# Mutating an antibody Fv against a DUF1801 protein

The target is a bacterial DUF1801 domain-containing protein: MSDIKEKFSSVDDYIRSFPEDVQEILEQLRQIIKATVPEAEEVISYNMPTYKLNGQLVYFAGWKKHIALYAAGSAAKLYADELVPYLQDKGTLQFPLNQPMPFDLIRRIVLYRAQENLDTQSSKTV

The starting Fv, numbered sequentially along each chain, is: VH: QVQLQQSGAELVRPGTSVKISCKASGYTFRYLILGWVKQRPGHGLEWIGDIAPGIDEINYNEKFKGKATLTADTSSSTAYMQLSSLTSEDSAVYFCATKQDDNSYWGQGTTLTVSS VL: DIQMTQSSSSFSVSLGDRTTITCKASEDISDNLAWFQQKPGNAPRLLISGASTLQTGVPSRFSGSGSGKDYTLSITSLQTEDVATYYCQQKYSRTPTFGGGTKLEIK

In silico complex, binder last:
């Protein structure tokens, strides 16, 4: 079972598996990540849209009533006062589908994660 | 490691505008967030605002809205701050700064003197 | 905006002594506090982040403590190169603010 086939072959296929109004939100999230970090590799990993830049950058999933954003890392501490409504116990961010999506905040989180991954690589090359 | 080089000192008349530059090197410019800080002699430090060129976001201190305009040019890896309608209250040293690896890196400062 | 108050504008301290500089926030900032050192003619230098995390290259005689609204920078065994102005800064909110600064002088 270690070679279990991913349920989705692409992020397009993943997004298409959701209701049309959710697809629109997921596509906006996808485009924000791609615009913020054009160098990131986009793949499906563990049946989720996953982004890599010198390691794990971020990944997201659609759930019944919310969108989850993972690998926020220390970005969650940096924007703590803005993140209180969305932060879960393990540092996962959950954004209710019945409320406006805070895309500006998500954009800043993704940018910070890119900086962290690049900073770690730069420090180690010296 | 990021380095920030600012433009030179300015001596200007009241009512004019000035544009201060901050050239970044040693880091990918699109991933920087560049902040601007004002320091008057004998006064502390005031945060003016910051710009994130890679996501086209600018955040201003309300006190400086209408006074300061932040821009960036990705092709030259340079951020700019324009100060308008200058008065003697704008005479200060202005710094650009950024954060990298939980540390801060500052330009050398630009002295602005507004003299009638 | 969160106001940051440094109650003393200046201190005169003897070489080798321990000194403390205080900073009070107008509301709980959850350890989102930095300490900067600035010498005349230079840009500020980050000493401490997260209230207590010493930055690389900063001498171990510097330390930070505190929580909630009340924070302290301590310098043990004061050296001549420690003559500077010290600023606290909060980054808890999207509008960072600085304390008024504390100038440290040698007696």
């Amino acid at each position: 079972m270690s070679d279990i086939k991913e349920k989705f072959s692409s992020v397009d296929d993943y997004i298409r598996s959701f209701p049309e109004d959710v697809q629109e939100i997921l596509e906006q999230l996808r485009q924000i990540i791609k615009a913020t970090v054009p160098e990131a590799e986009e793949v499906i990993s563990y049946n989720m849209p996953t982004y890599k830049l010198n390691g794990q950058l971020v990944y997201f999933a659609g759930w019944k009533k919310h969108i989850a954003l993972y690998a926020a890392g220390s970005a969650a501490k940096l924007y703590a006062d803005e993140l209180v409504p969305y932060l879960q116990d393990k540092g996962t961010l959950q954004f209710p589908l019945n409320q406006p999506m805070p895309f500006d905040l998500i954009r800043r989180i993704v940018l910070y994660r890119a900086q962290e991954n690049l900073d770690t690589q730069s420090s180690k090359t010296v | 490691q990021v380095q920030l080089q600012q433009s030179g000192a300015e001596l200007v008349r009241p009512g004019t505008s000035v544009k201060i530059s901050c050239k970044a090197s040693g880091y990918t410019f699109r991933y920087l967030i560049l902040g601007w800080v004002k320091q008057r002699p004998g006064h502390g430090l005031e945060w003016i605002g910051d710009i994130a060129p890679g996501i086209d976001e600018i955040n201003y201190n309300e006190k400086f809205k209408g006074k300061a305009t932040l821009t960036a040019d990705t092709s030259s890896s340079t951020a700019y701050m324009q100060l308008s309608s200058l008065t003697s209250e704008d005479s200060a040293v202005y710094f650009c700064a950024t954060k990298q690896d939980d540390n801060s890196y500052w330009g050398q400062g630009t002295t602005l003197t507004v003299s009638s | 905006d969160i106001q940051m108050t440094q109650s003393s504008s200046s201190f005169s301290v003897s070489l080798g002594d321990r000194t403390t500089i205080t900073c009070k926030a107008s509301e709980d900032i959850s350890d989102n506090l930095a300490w900067f050192q600035q010498k005349p003619g230079n840009a500020p230098r980050l000493l401490i982040s997260g209230a207590s995390t010493l930055q690389t290259g900063v001498p171990s005689r510097f330390s930070g403590s505190g929580s909630g609204k009340d924070y302290t920078l301590s310098i043990t065994s004061l050296q001549t190169e420690d003559v500077a102005t010290y600023y606290c800064q909060q980054k808890y909110s999207r509008t960072p603010t600085f304390g008024g600064g504390t100038k440290l002088e040698i007696k």

Every structure and binding effect here is a computed prediction, presumably a sensible guess, and none has been measured.

1. VH Ile55 rests against the target's Thr36, Arg107, Arg108 and Leu111. What happens to binding with glutamate in its place? A large predicted reduction, with no reliable placement of the antibody. Despite the nearby arginines, this spot probably suits a nonpolar group lying against the leucine and their hydrocarbon stems.

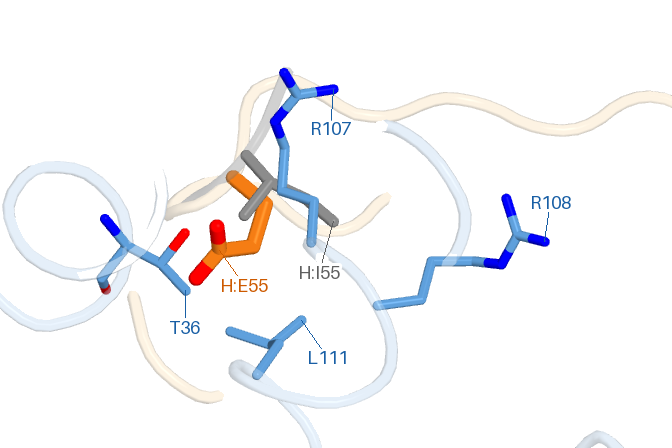
Glutamate (orange) in place of VH Ile55 (gray), overlaid on the earlier pose, with target Thr36, Arg107, Arg108 and Leu111 (blue). Each close-up shows one of several predicted models, with close polar atoms joined by dashes; the text counts only contacts that most of the models share.

2. VL Ser93 has no lasting contact with the target. Does asparagine in its place make a stronger or weaker binder? Much stronger, as modelled, and this variant becomes the incumbent. Asn93 only grazes target Tyr79 and Asp81, but VL Tyr92 gains packing against target Ala80 and a backbone-to-backbone hydrogen bond with Asp81. A better-seated loop may explain the gain, even though VL Arg94 loses its salt bridge to target Glu82.

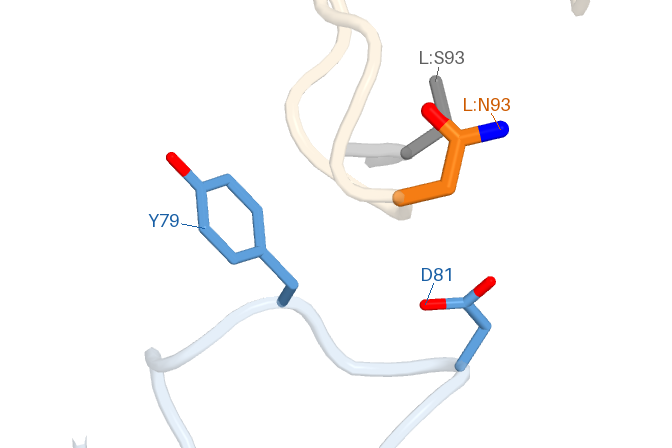
Asparagine in place of VL Ser93, with target Tyr79 and Asp81.

3. VH Glu57 forms a salt bridge with target Arg108 while lying near the like-charged Asp104. With isoleucine in its place, is binding tightened or loosened? Greatly loosened, by the look of the prediction, which settles on no arrangement. The salt bridge is probably worth more than relief from the repulsion.

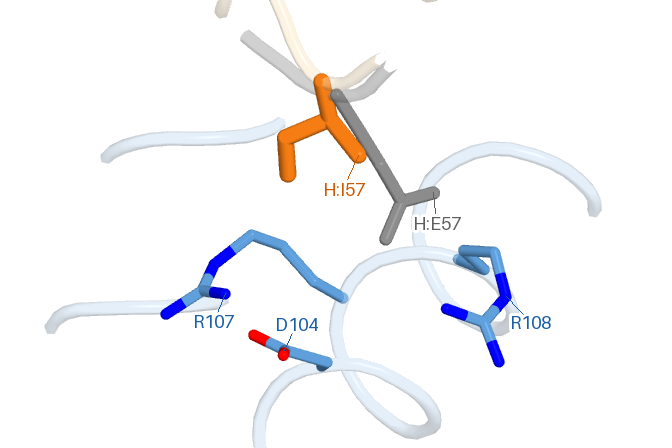
Isoleucine in place of VH Glu57, overlaid on the earlier pose, with target Asp104, Arg107 and Arg108.

4. VH Tyr31 nestles among target Val37, Glu39, Leu111, Ala114 and Leu118, hydrogen-bonding to Glu39 and, through its backbone, to Gln115. Does histidine in its place do anything at all? Yes, it sharply weakens predicted binding and leaves the docking uncertain. The smaller ring presumably cannot both fill this patch and reach the glutamate.

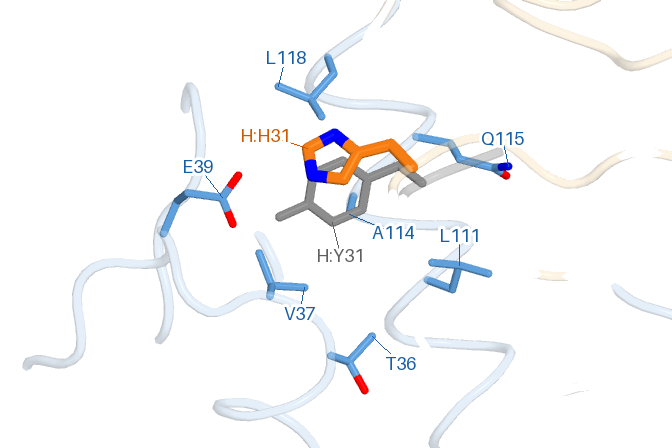
Histidine in place of VH Tyr31, overlaid on the earlier pose, with target Val37, Glu39, Leu111 and Leu118.

5. VH Arg30 leans on target Pro38 and hydrogen-bonds to the backbone of Thr36. Is serine in its place predicted to strengthen or weaken binding? To weaken it greatly. No dependable complex emerges, and serine is probably too short to keep those contacts.

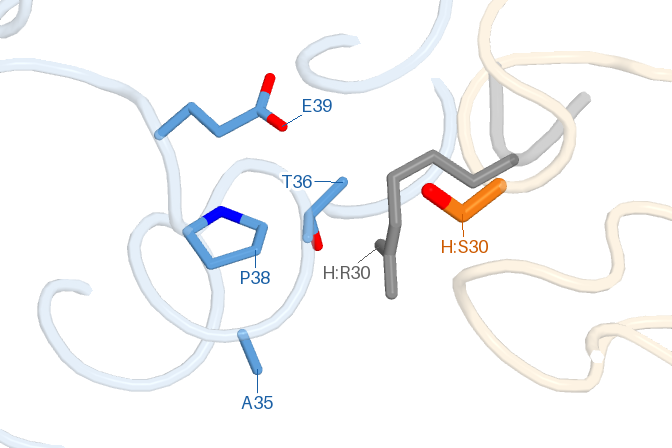
Serine in place of VH Arg30, with target Ala35, Thr36 and Pro38.

6. VH Tyr27 hydrogen-bonds to target Asp119 and the Gln115 backbone, while VH Ile33 touches target Leu111. What comes of phenylalanine in place of each? A large drop in predicted binding. Phe33 reaches target Arg108, Leu111 and Tyr112, but Phe27 keeps no stable contact, and VH Tyr31 loses its backbone bond to target Gln115. The missing hydroxyl is a plausible cause, though the two mutations cannot be judged separately.

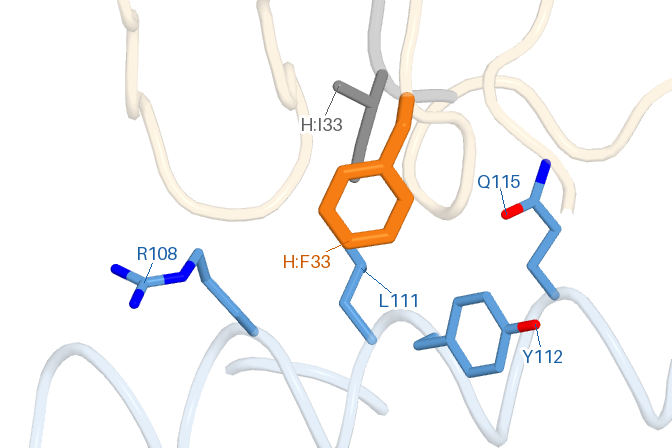
Phenylalanine in place of VH Ile33, with target Arg108, Leu111 and Tyr112.

7. VH Ala52 just brushes target Leu111. Does isoleucine in its place give a stronger or weaker binder than the incumbent? Far weaker, as computed, with no well-defined binding geometry. There may be room here only for a small side chain.

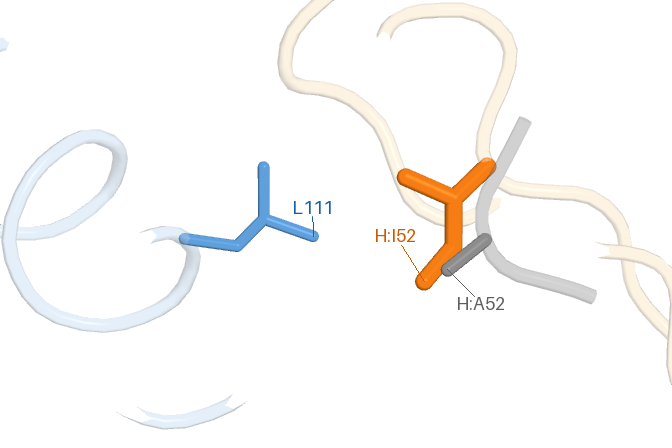
Isoleucine in place of VH Ala52, with target Leu111.

8. Return to VH Ile55, against target Thr36, Arg107, Arg108 and Leu111. With histidine in its place, does binding tighten or loosen? It is predicted to loosen greatly, and the antibody's position becomes uncertain. A flat, polar ring seems a poor substitute for a branched hydrocarbon.

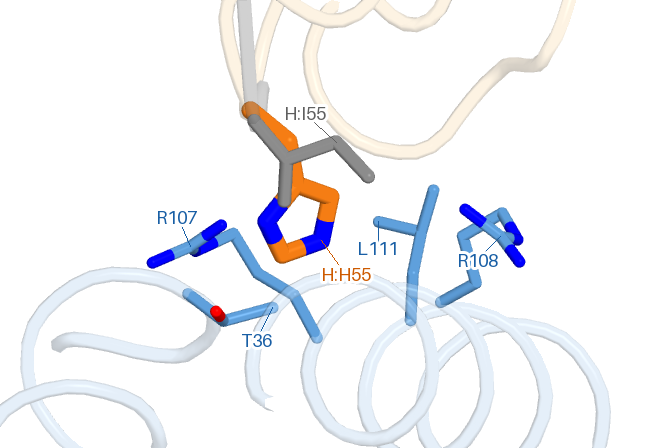
Histidine in place of VH Ile55, overlaid on the earlier pose, with target Thr36, Arg107, Arg108 and Leu111.

9. VL Arg94 lies against target Tyr79, Glu82 and Arg108, whose positive charge it shares. Does leucine in its place matter? Yes, modelled binding is much weaker, with no trustworthy complex. Leucine removes the repulsion but probably lacks the reach and polarity this charged surface needs.

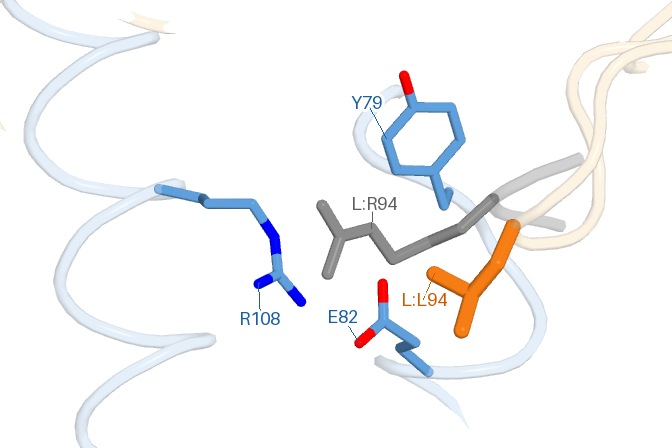
Leucine in place of VL Arg94, overlaid on the earlier pose, with target Tyr79, Glu82 and Arg108.

10. Is leucine in place of VH Ile55, at that same target patch around Leu111, expected to strengthen or weaken binding? To weaken it severely, again without a settled fit. Since glutamate, histidine and even an isomer all fare badly, the position seems to need isoleucine's shape as well as its nonpolar character.

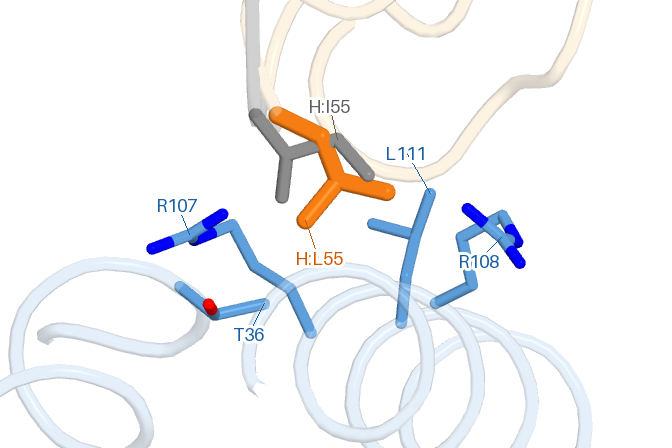
Leucine in place of VH Ile55, overlaid on the earlier pose, with target Thr36, Arg107, Arg108 and Leu111.

11. VH Tyr31 fills the patch beside target Glu39, and VL Asn93 skims target Tyr79 and Asp81. What follows from isoleucine in place of Tyr31 and glycine in place of Asn93? A large predicted reduction, with no contacts reliable enough to read. Losing the aromatic ring, making the VL loop more flexible, or both could be responsible.

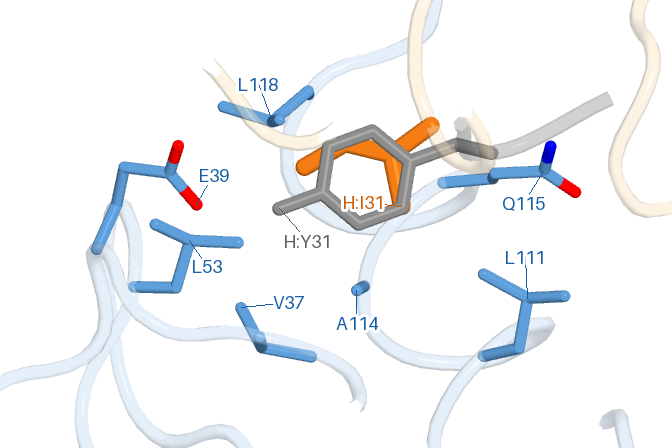
Isoleucine in place of VH Tyr31, with target Val37, Glu39, Leu111 and Leu118.

12. Now take asparagine in place of that same VH Tyr31, plus serine in place of VH Asp50, which lightly touches target Tyr79. Stronger or weaker than the incumbent? Much weaker in the prediction, which finds no convincing arrangement. Asparagine probably cannot replace the ring's packing, though the serine's share is unknown.

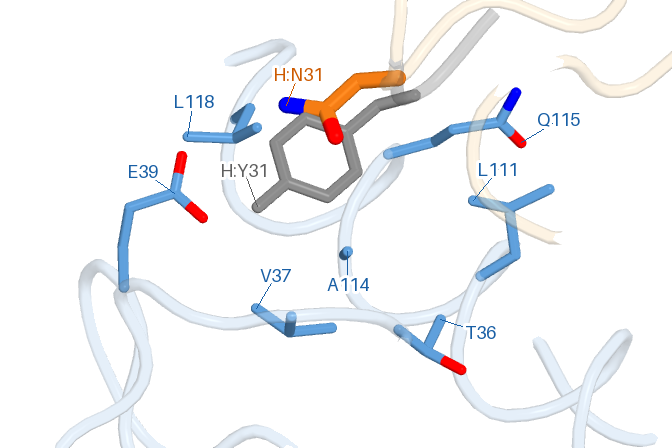
Asparagine in place of VH Tyr31, overlaid on the earlier pose, with target Val37, Glu39, Leu111 and Leu118.

13. VH Asp101 touches target Asp119 and makes a backbone hydrogen bond to it, bringing two negative charges together. With threonine in its place, is binding tightened or loosened? Tightened, as modelled, giving a new incumbent. Thr101 sits lightly by target Ser74, Leu78 and Tyr112. Relief of repulsion is the likely benefit, although VH Asp102 now approaches the like-charged target Glu116.

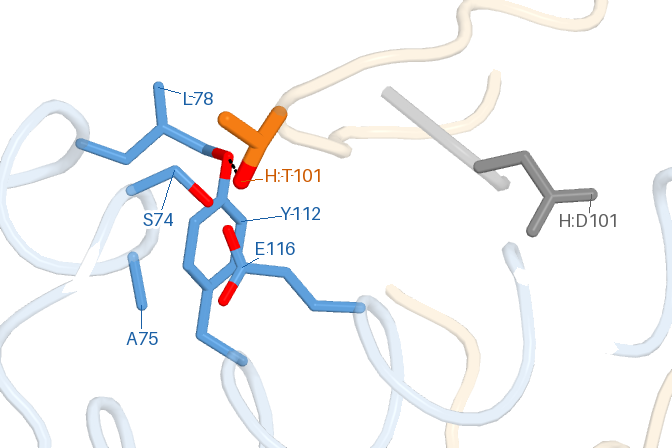
Threonine in place of VH Asp101, the old binder overlaid on the new pose, with target Ser74, Leu78, Tyr112 and Glu116.

14. VH Ile58 makes no regular contact with the target. Does threonine in its place do anything? Not really: predicted binding is about the same, and the incumbent stays. Thr58 is likewise out of contact. VL Asn93 gains packing against target Asp81 and VL Tyr92 loses a backbone bond to target Ala80, with no apparent net effect.

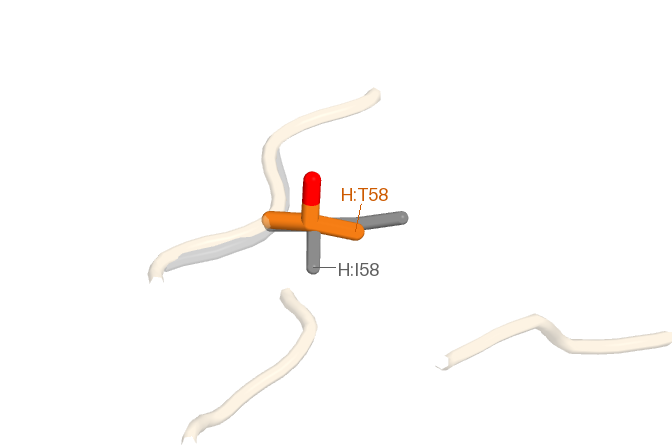
Threonine in place of VH Ile58, with no target residue near enough to draw.

15. VH Ala52 grazes target Leu111, while VL Tyr92 holds target Ala80 and Asp81 through packing and backbone hydrogen bonds. Should methionine in place of Ala52, with aspartate in place of Tyr92, strengthen or weaken binding? The prediction is much weaker binding and an unresolved interface. Crowding at VH 52 would echo step 7, but a new acid beside target Asp81 could also be to blame.

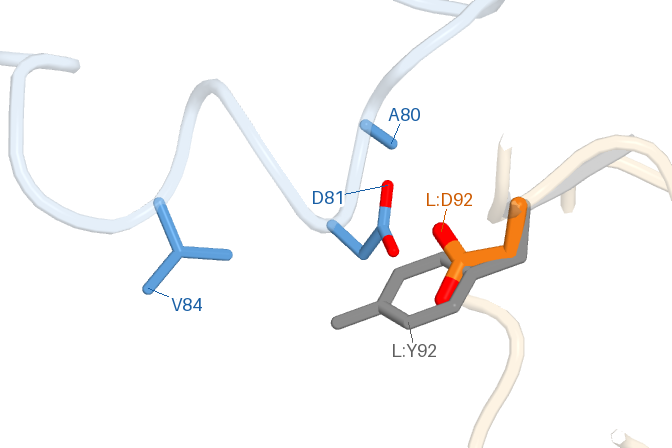
Aspartate in place of VL Tyr92, overlaid on the earlier pose, with target Ala80, Asp81 and Val84.

16. VH Gln100 hydrogen-bonds to target Asp119, which VH Asn103 scarcely reaches. What results from serine in place of Gln100 and arginine in place of Asn103? A predicted improvement, and both are carried forward. Arg103 lies against Asp119 in a salt bridge, Ser100 brushes target Leu78, and VH Thr101 meets target Lys77. The repulsion between VH Asp102 and target Glu116 also disappears. Better charge matching probably helps, though neither mutation can take sole credit.

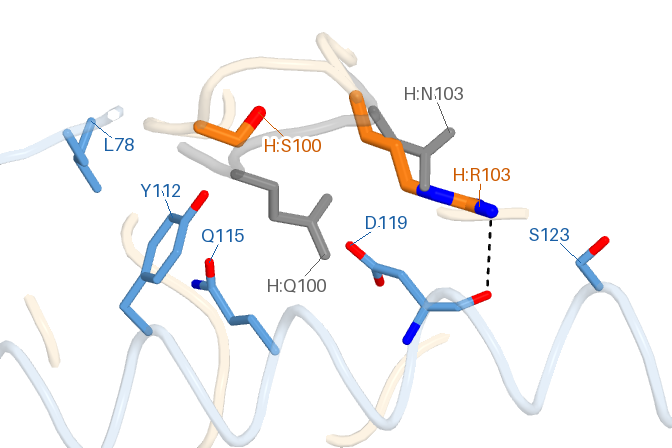
Arginine in place of VH Asn103 and serine in place of VH Gln100, with target Leu78, Tyr112, Gln115 and Asp119.

17. VH Arg30 now rests only on target Pro38. Does tyrosine in its place make a stronger or weaker binder? Weaker, as computed, so the incumbent stays. Tyr30 keeps that contact and hydrogen-bonds to the backbone of target Ala35 and Thr36. However, VH Tyr27 loses its bond to target Asp119, VH Tyr31 its backbone bond to target Gln115, and VH Ile33 its contact with target Leu111. These losses seem to outweigh the new bonds and some added packing by those two tyrosines.

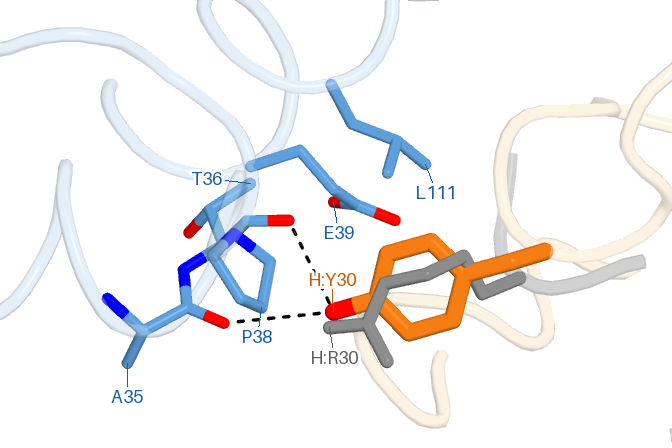
Tyrosine in place of VH Arg30, with target Ala35, Thr36, Pro38 and Leu111.

The best design comes from step 16 and carries VL Asn93 with VH Ser100, Thr101 and Arg103. It has a confidently modelled interface and is predicted to bind far better than the start: VH: QVQLQQSGAELVRPGTSVKISCKASGYTFRYLILGWVKQRPGHGLEWIGDIAPGIDEINYNEKFKGKATLTADTSSSTAYMQLSSLTSEDSAVYFCATKSTDRSYWGQGTTLTVSS VL: DIQMTQSSSSFSVSLGDRTTITCKASEDISDNLAWFQQKPGNAPRLLISGASTLQTGVPSRFSGSGSGKDYTLSITSLQTEDVATYYCQQKYNRTPTFGGGTKLEIK

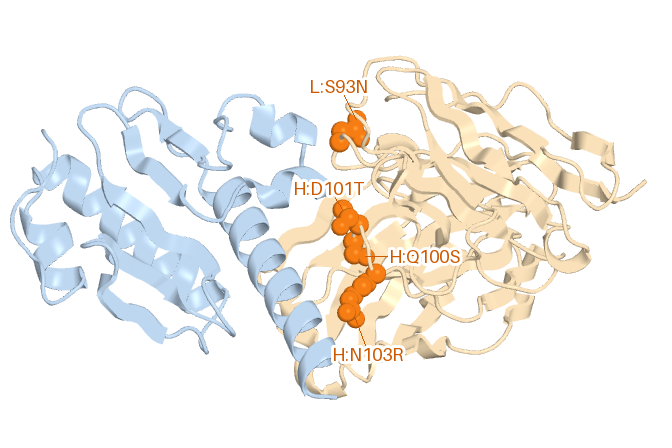
The final complex, with the target pale blue, the binder pale orange and side chains that differ from the start as orange spheres.

So what does this target want from a binder? The predictions favor tyrosine at VH 31, filling a largely nonpolar patch and bonding to target Glu39, and specifically isoleucine at VH 55, against target Leu111 and the neighboring arginines. Around these they favor a small alanine at VH 52, a long arginine at VH 30, and glutamate at VH 57 to pair with target Arg108. VH Tyr27 and Ile33 add hydrogen bonds and packing, though they are only tested together.

Near target Asp119, the predictions favor a less acidic VH loop, with neutral Thr101, which finally hydrogen-bonds to target Tyr112, and positive Arg103 accompanied by Ser100. Along target Ala80 to Glu82, they favor VL Tyr92 for packing and backbone bonding, polar Asn93 and long, charged Arg94. They argue against shrinking the contact residues, adding bulk at VH 52, and gaining a local contact at the expense of neighboring ones.